Side-chain variants of a minibinder against an AsnC/Lrp ligand binding domain

This site asks a binder to satisfy the backbone hydrogen-bonding groups of an exposed strand while covering a neighboring surface of mixed hydrophobic and charged side chains. The target is a Mesorhizobium protein containing the ligand binding domain of the AsnC/Lrp transcription regulators, and the binder has 70 residues. All structures and binding outcomes here are predictions from a modeled interface, not measurements.

Target sequence: MDDLDRSVDPTSLGKSLTVVVTVELDREHLDVLSAFKRAMQAAKEVTQCYMVTGDADFVLILAIEDLDAFDVFVKTKLFTDPSVRKFKSMITLDRVKTEPRITE

Starting binder: GPNGPSTIFVGMEVEKQKDLSKPSRAKVTLVVHADPNSPRDLRIAARARAIAAKFREIAADYRRRWEALQ

The two are predicted to dock like this:
Amino acid sequence: MDDLDRSVDPTSLGKSLTVVVTVELDREHLDVLSAFKRAMQAAKEVTQCYMVTGDADFVLILAIEDLDAFDVFVKTKLFTDPSVRKFKSMITLDRVKTEPRITE
Amino acid sequence: GPNGPSTIFVGMEVEKQKDLSKPSRAKVTLVVHADPNSPRDLRIAARARAIAAKFREIAADYRRRWEALQ
Repeated sequence: MDDLDRSVDPTSLGKSLTVVVTVELDREHLDVLSAFKRAMQAAKEVTQCYMVTGDADFVLILAIEDLDAFDVFVKTKLFTDPSVRKFKSMITLDRVKTEPRITE
Repeated sequence: GPNGPSTIFVGMEVEKQKDLSKPSRAKVTLVVHADPNSPRDLRIAARARAIAAKFREIAADYRRRWEALQ
């Protein structure tokens, strides 16, 4: 058995909460998408950000210390952004599989 | 299996209204169909309930902030 194959547990690294957020933007202006992408790229809480097909425009994966930090993220990055029409947050309950990759 | 009768879900949905005279709508969803003989399910359900309580506080706080700005 090889213990080195285990995924790193974010809670052991000081981030204890992983949140999945779907975001729907008001798409009346093309620059809305570019501005949102830049804001998510700059946000330290956002570990992954995908533009997706379906009802939502983006899916975010957040690494956040606790729910109070989540509230701050929502207020400062989503609620105050006039282009964000709707968002849905889902807390991860179990980390079934993660495979971080290291490019050499 | 993991897609069977056990289901534990907690989420919060916020939708801004185009009519800025109205507060944003927030909905908190908690679904707990846990196996009572599974200690793991019980721990996850307890965490989901705690998260739902915090989400309800956040949703209520958004309504209070909107009212304070009027």

Mutations are always in the binder. Each variant is built on and compared with the template, the best design up to that point.

1. E to A at position 15 shortens a first-strand residue lying against target K86. The rank is essentially unchanged, and the template stays. A15 still contacts K86, so the carboxylate appears dispensable.

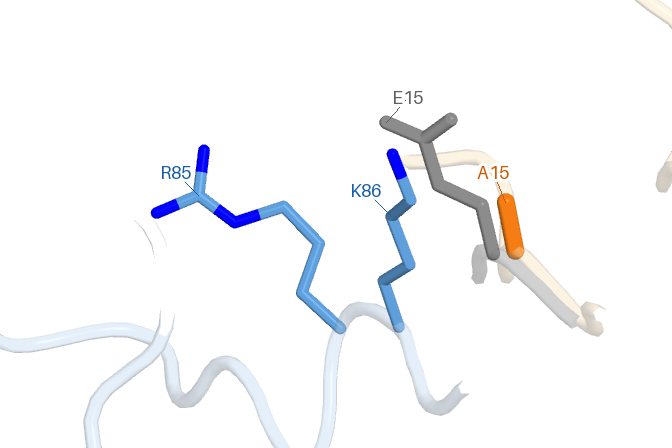
E to A at position 15 beside target R85 and K86, with the old side chain gray, the new one orange and target residues blue. The close-ups each come from a single predicted structure, whose polar contacts are dashed; the text counts only contacts that most of the models share.

2. K to A at position 16 is paired with I to V at 58. Loop residue K16 hydrogen-bonds to the backbone of target F79, D81, V84 and R85, while helix residue I58 touches target D71. The variant is less likely to bind, by the model. No reliable pose emerges, and either lost lysine bonds or reduced helix packing could be responsible.

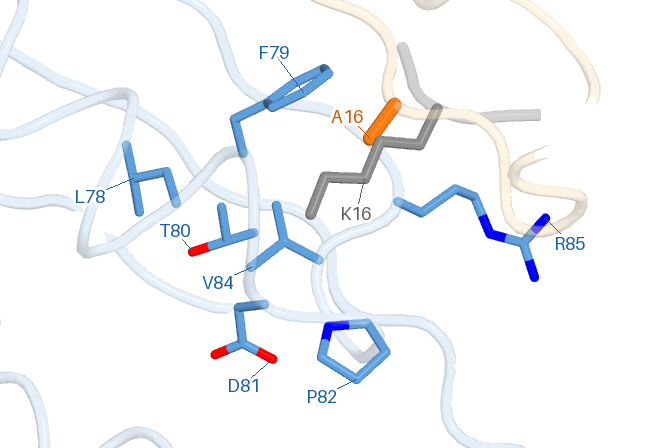
K to A at position 16, with target F79, D81, V84 and R85.

3. I to A at position 51 trims a helix side chain resting on target L67 and I91. The variant ranks about level and is not kept. A51 only grazes both residues, suggesting that bulk here adds little.

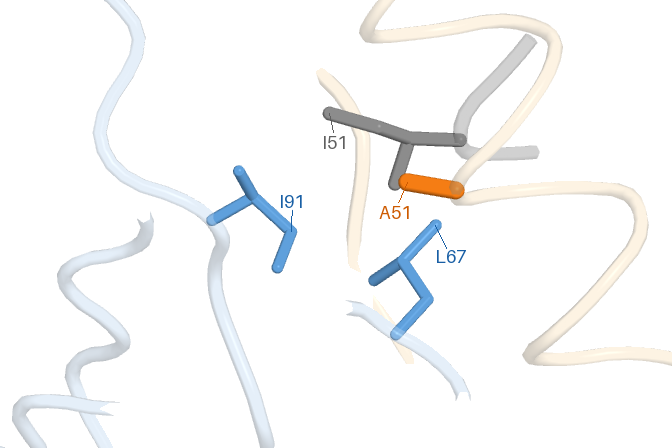
I to A at position 51, with target L67 and I91.

4. I to A at position 51 returns with G to A at 11, where the strand glycine lightly contacts target S89 and M90. The pair ranks higher and becomes the template. A11 skims target K88, S89 and M90, and A51 again makes only light contact. Since A51 alone is neutral, the gain probably comes from A11, perhaps because alanine steadies the strand.

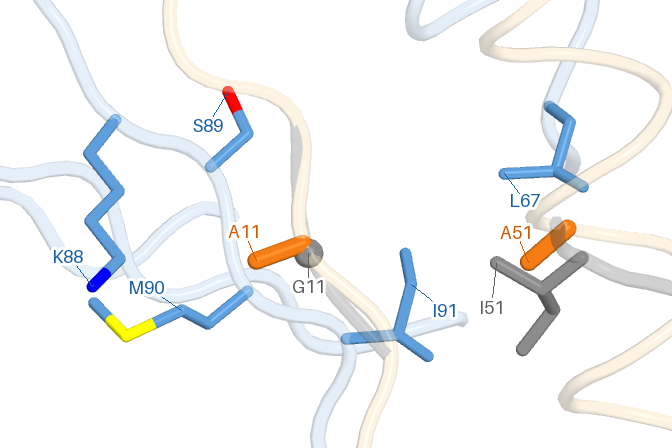
I to A at position 51 and G to A at 11, with target L67 and K88 through I91.

5. K to N at position 54 replaces a helix lysine that contacts target L67 and forms a salt bridge with target D68. The mutation is expected to reduce affinity. N54 retains only the L67 contact, so the missing charge pair is the likely cost.

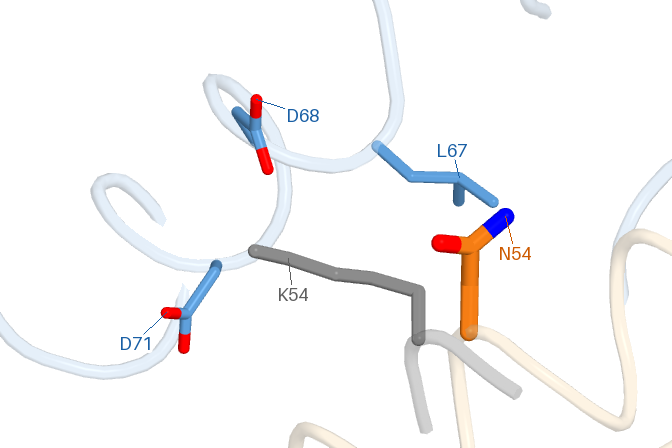
K to N at position 54, with target L67, D68 and D71.

6. V to Y at position 10 and M to V at 12 both alter the first strand. V10 brushes target S89 through I91, while M12 touches target F70 and pairs with the backbone of target S89. The variant ranks far lower. It cannot be placed with confidence; crowding by tyrosine and loss of methionine's reach are both plausible causes.

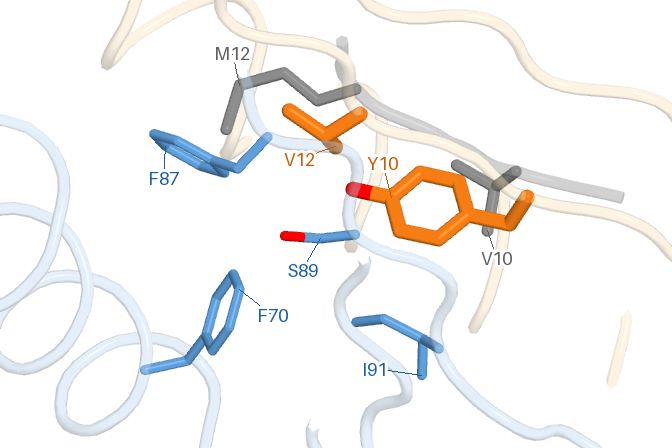
M to V at position 12 and V to Y at 10, with target F70, F87, S89 and I91.

7. E to V at position 13 accompanies E to Y at 15. Both glutamates contact target K86; E13 forms a salt bridge with it and also touches target K88. The change is computed to be unfavorable. Packing persists, but the bridge disappears, as does the bond from binder K16 to target V84. New salt bridges from binder K18 to target D26 and E28 apparently do not compensate.

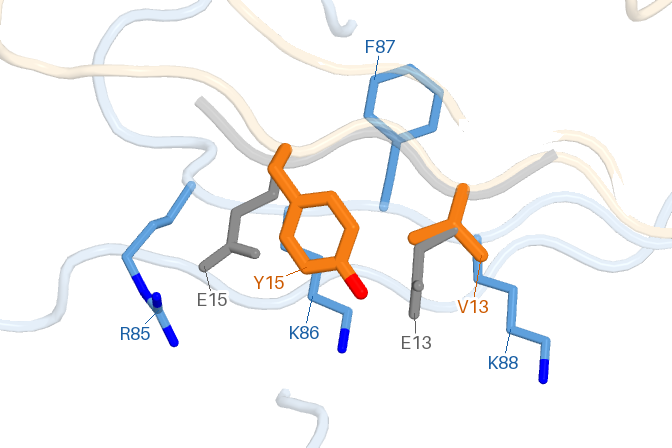
E to V at position 13 and E to Y at 15, with target R85 through K88.

8. F to D at position 9 comes with I to F at 58. Strand residue F9 lies on target M90, and I58 meets target F70 and D71. The variant is far more likely to bind, by the model, and becomes the template. D9 has no lasting contact, F58 spans target L67 and D71, and binder R47 gains a hydrogen bond to the backbone of target T92. The ring may fill the space between the helices better, although this pair does not separate the two effects.

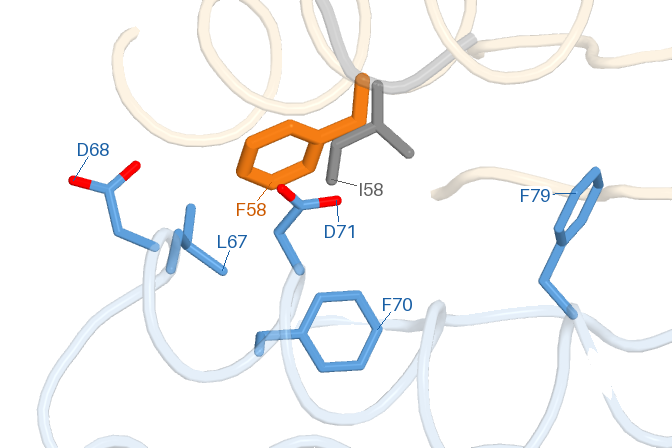
I to F at position 58, with target L67, F70 and D71.

9. R to Q at position 40 and F to M at 55 change the helix. R40 forms a salt bridge with target D94, and F55 covers target F70, S89 and I91. The variant ranks lower. Q40 makes no stable contact and M55 keeps only I91, so either loss could contribute.

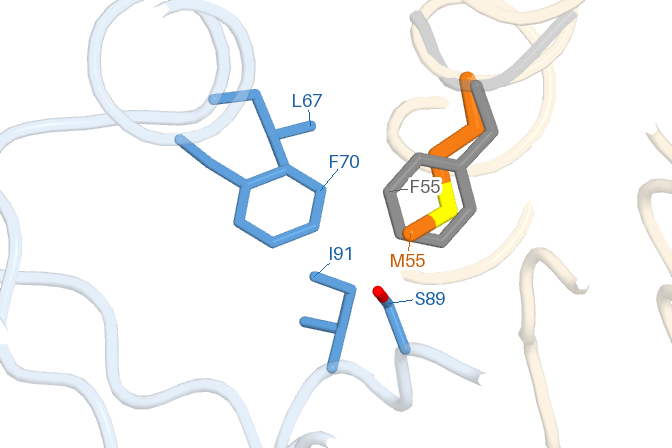
F to M at position 55, with target F70, S89 and I91.

10. F to V at position 58 removes the ring lying against target L67 and D71. This is expected to reduce affinity greatly. V58 touches target D71 and F79 but not L67, and binder Y62 loses its hydrogen bond to D71 and its contact with target V74. Valine seems too small to sustain this packing.

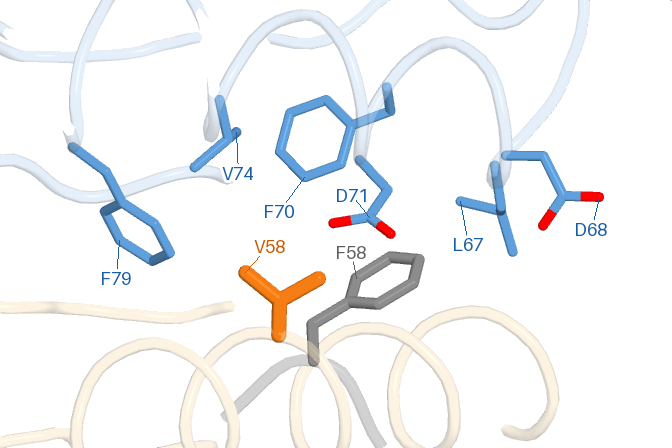
F to V at position 58, with target L67, D71, V74 and F79.

11. M to E at position 12 joins E to D at 13. M12 pairs with the backbone of target S89, while E13 bridges to target K86 and touches K88. The combination is computed to be strongly unfavorable. No dependable pose results. A charge near target F70 may be costly to bury, and the shorter aspartate may reach K86 poorly.

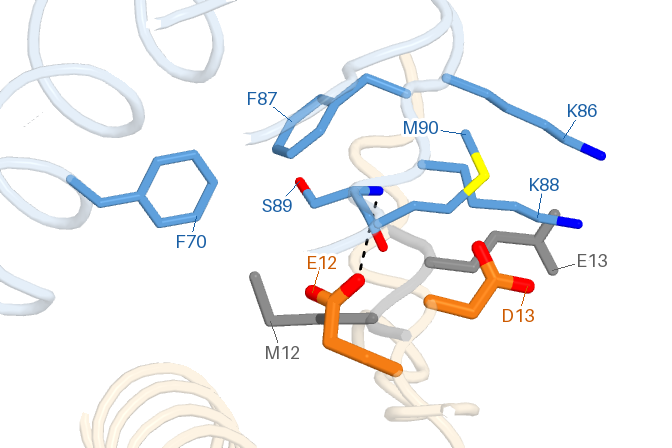
E to D at position 13 and M to E at 12, with target F70, K86, K88 and S89.

12. S to L at position 24 enlarges a loop residue that scarcely reaches target F79. The mutation is expected to enhance affinity and enters the template. L24 now sits against F79, probably shielding more of the aromatic ring from water.

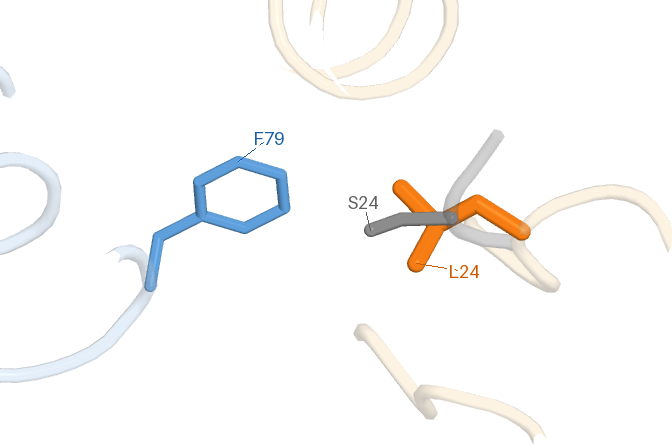
S to L at position 24, with target F79.

13. K to H at position 16 is combined with Y to N at 62. K16 bonds to the target backbone at F79, D81, V84 and R85. Helix residue Y62 hydrogen-bonds to target D71 and lies across V74, K75 and F79. The variant ranks far lower. Its placement is uncertain, but both shorter side chains plausibly fail to reach the former partners.

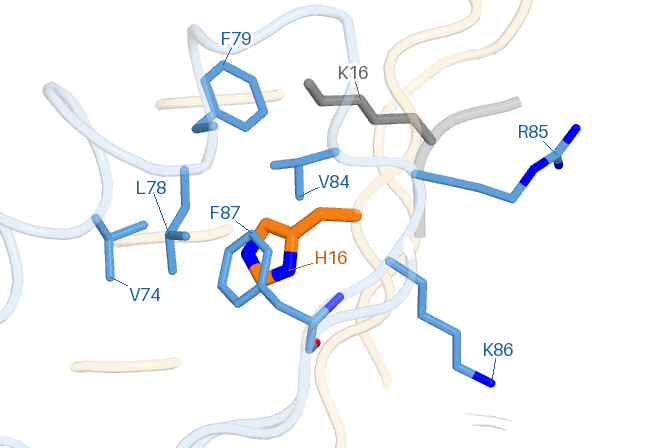
K to H at position 16, laid onto the earlier design's pose, with target F79, V84 and R85.

14. R to E at position 40 reverses the charge paired with target D94. Predicted binding is about the same, and the template stands. E40 sits near D94 despite their like charges, suggesting that this bridge matters little and that the decline in variant 9 owes more to position 55.

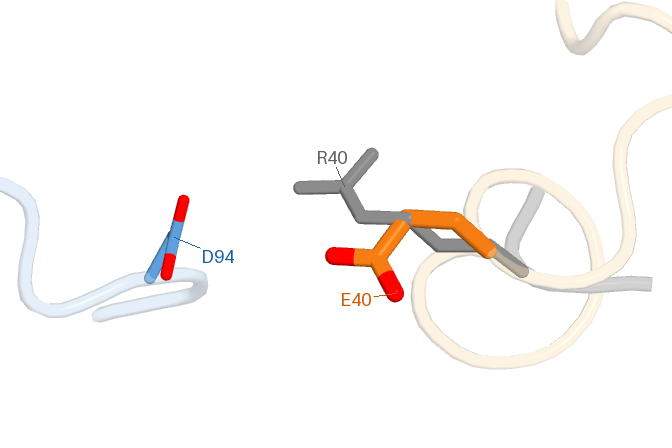
R to E at position 40, with target D94.

15. F to V at position 58 is repeated with L24 present, again removing the ring from target L67 and D71. The variant is less likely to bind, by the model. V58 keeps only D71, and binder D61 loses its salt bridge with target K75. Insufficient reach remains the likely explanation.

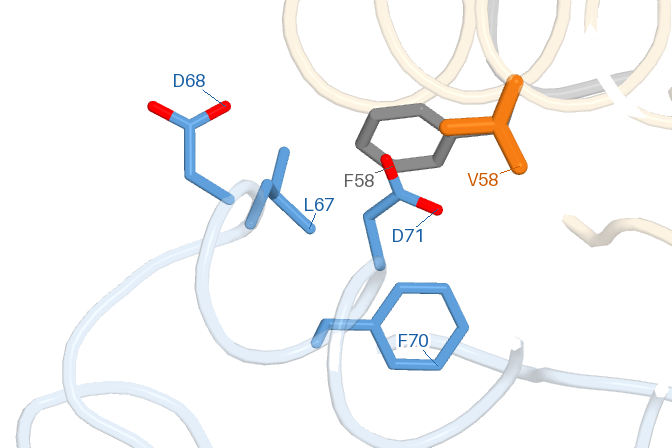
F to V at position 58, with target L67, D68, F70 and D71.

16. I to L at position 44 reshapes a helix side chain touching target L93. The effect is computed to be neutral, and isoleucine stays. L44 makes the same contact, so branching seems unimportant here.

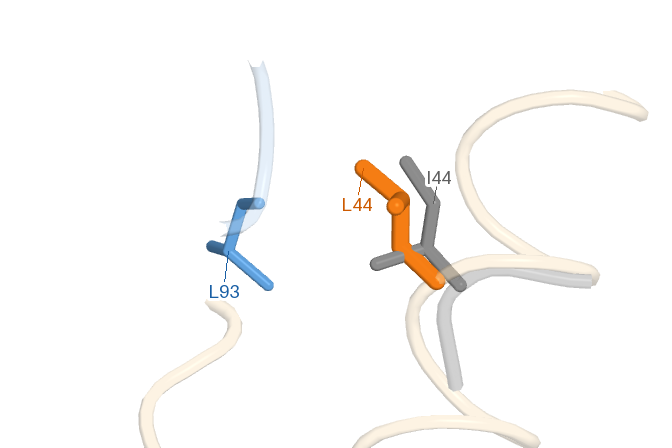
I to L at position 44, with target L93.

17. G to P at position 4, in a loop, accompanies T to E at 29, in the second strand. Neither original residue consistently touches the target. The rank holds steady, leaving the template unchanged. P4 remains out of contact and E29 only brushes target K88, probably too lightly to matter.

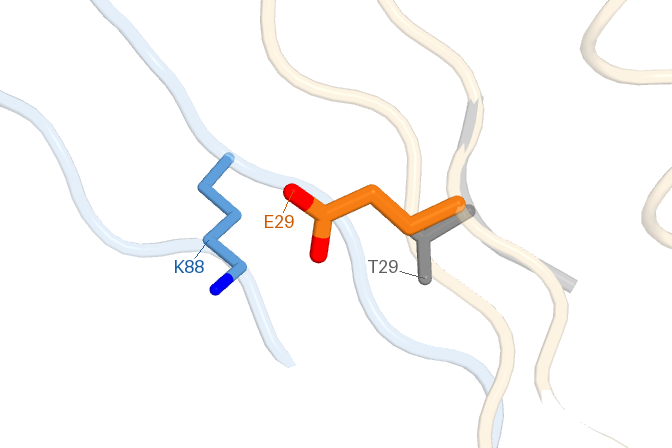
T to E at position 29, with target K88.

18. R to D at position 65 replaces a helix arginine lying against target F79 and the like-charged K75. Expected affinity is about the same, and the mutation is not kept. D65 contacts only F79, so relief of repulsion may offset lost packing.

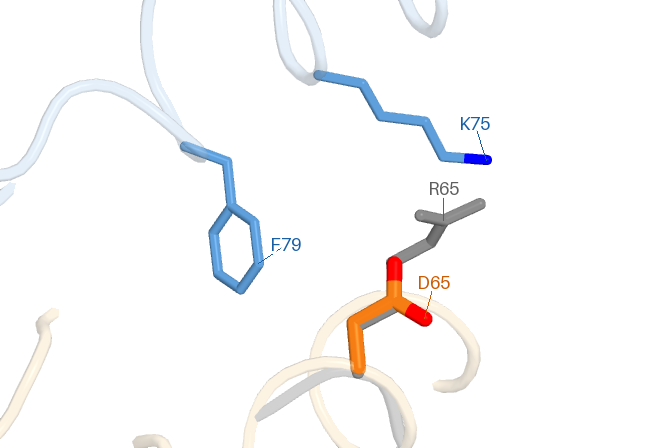
R to D at position 65, with target K75 and F79.

19. I to L at position 44 is paired with F to E at 58. I44 touches target L93, and F58 touches target L67 and D71. The variant ranks lower. L44 retains its contact, whereas E58 loses L67 and brings a negative charge beside D71. Because L44 alone is neutral, the glutamate is the probable cause.

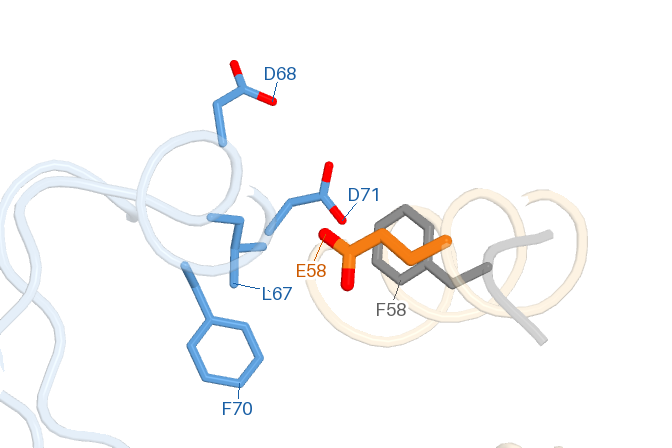
F to E at position 58, with target L67, D68, F70 and D71.

The best design is variant 12, which ranks far higher than the start and has a confidently predicted interface. It carries F to D at position 9, G to A at 11, S to L at 24, I to A at 51 and I to F at 58.

Final binder: GPNGPSTIDVAMEVEKQKDLSKPLRAKVTLVVHADPNSPRDLRIAARARAAAAKFREFAADYRRRWEALQ

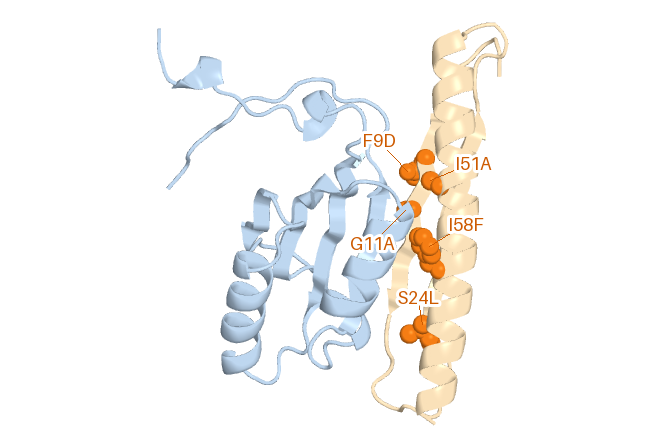
The final complex, with the target pale blue, the binder pale orange and side chains that differ from the start as orange spheres.

The predictions favor a binder strand whose positions 12 and 14 pair with the backbone of target S89 and F87, with alanine rather than glycine at 11. They also favor keeping V10, M12, E13 beside target K86, K16 against the target loop backbone and Y62 on the target helix, although these five are tested only in paired mutations. Along the binder helix, the preferred side chains are phenylalanine at 58 against target L67 and D71, probably phenylalanine at 55 against target F70 and I91, and lysine at 54 opposite target D68. Leucine at loop position 24 adds hydrophobic cover for target F79. Binder positions 15, 40, 44, 51 and 65 tolerate the single mutations tried. The predictions disfavor a small or acidic residue at 58, loss of the lysine at 54, and the paired changes that disturb the strand's middle or shorten K16.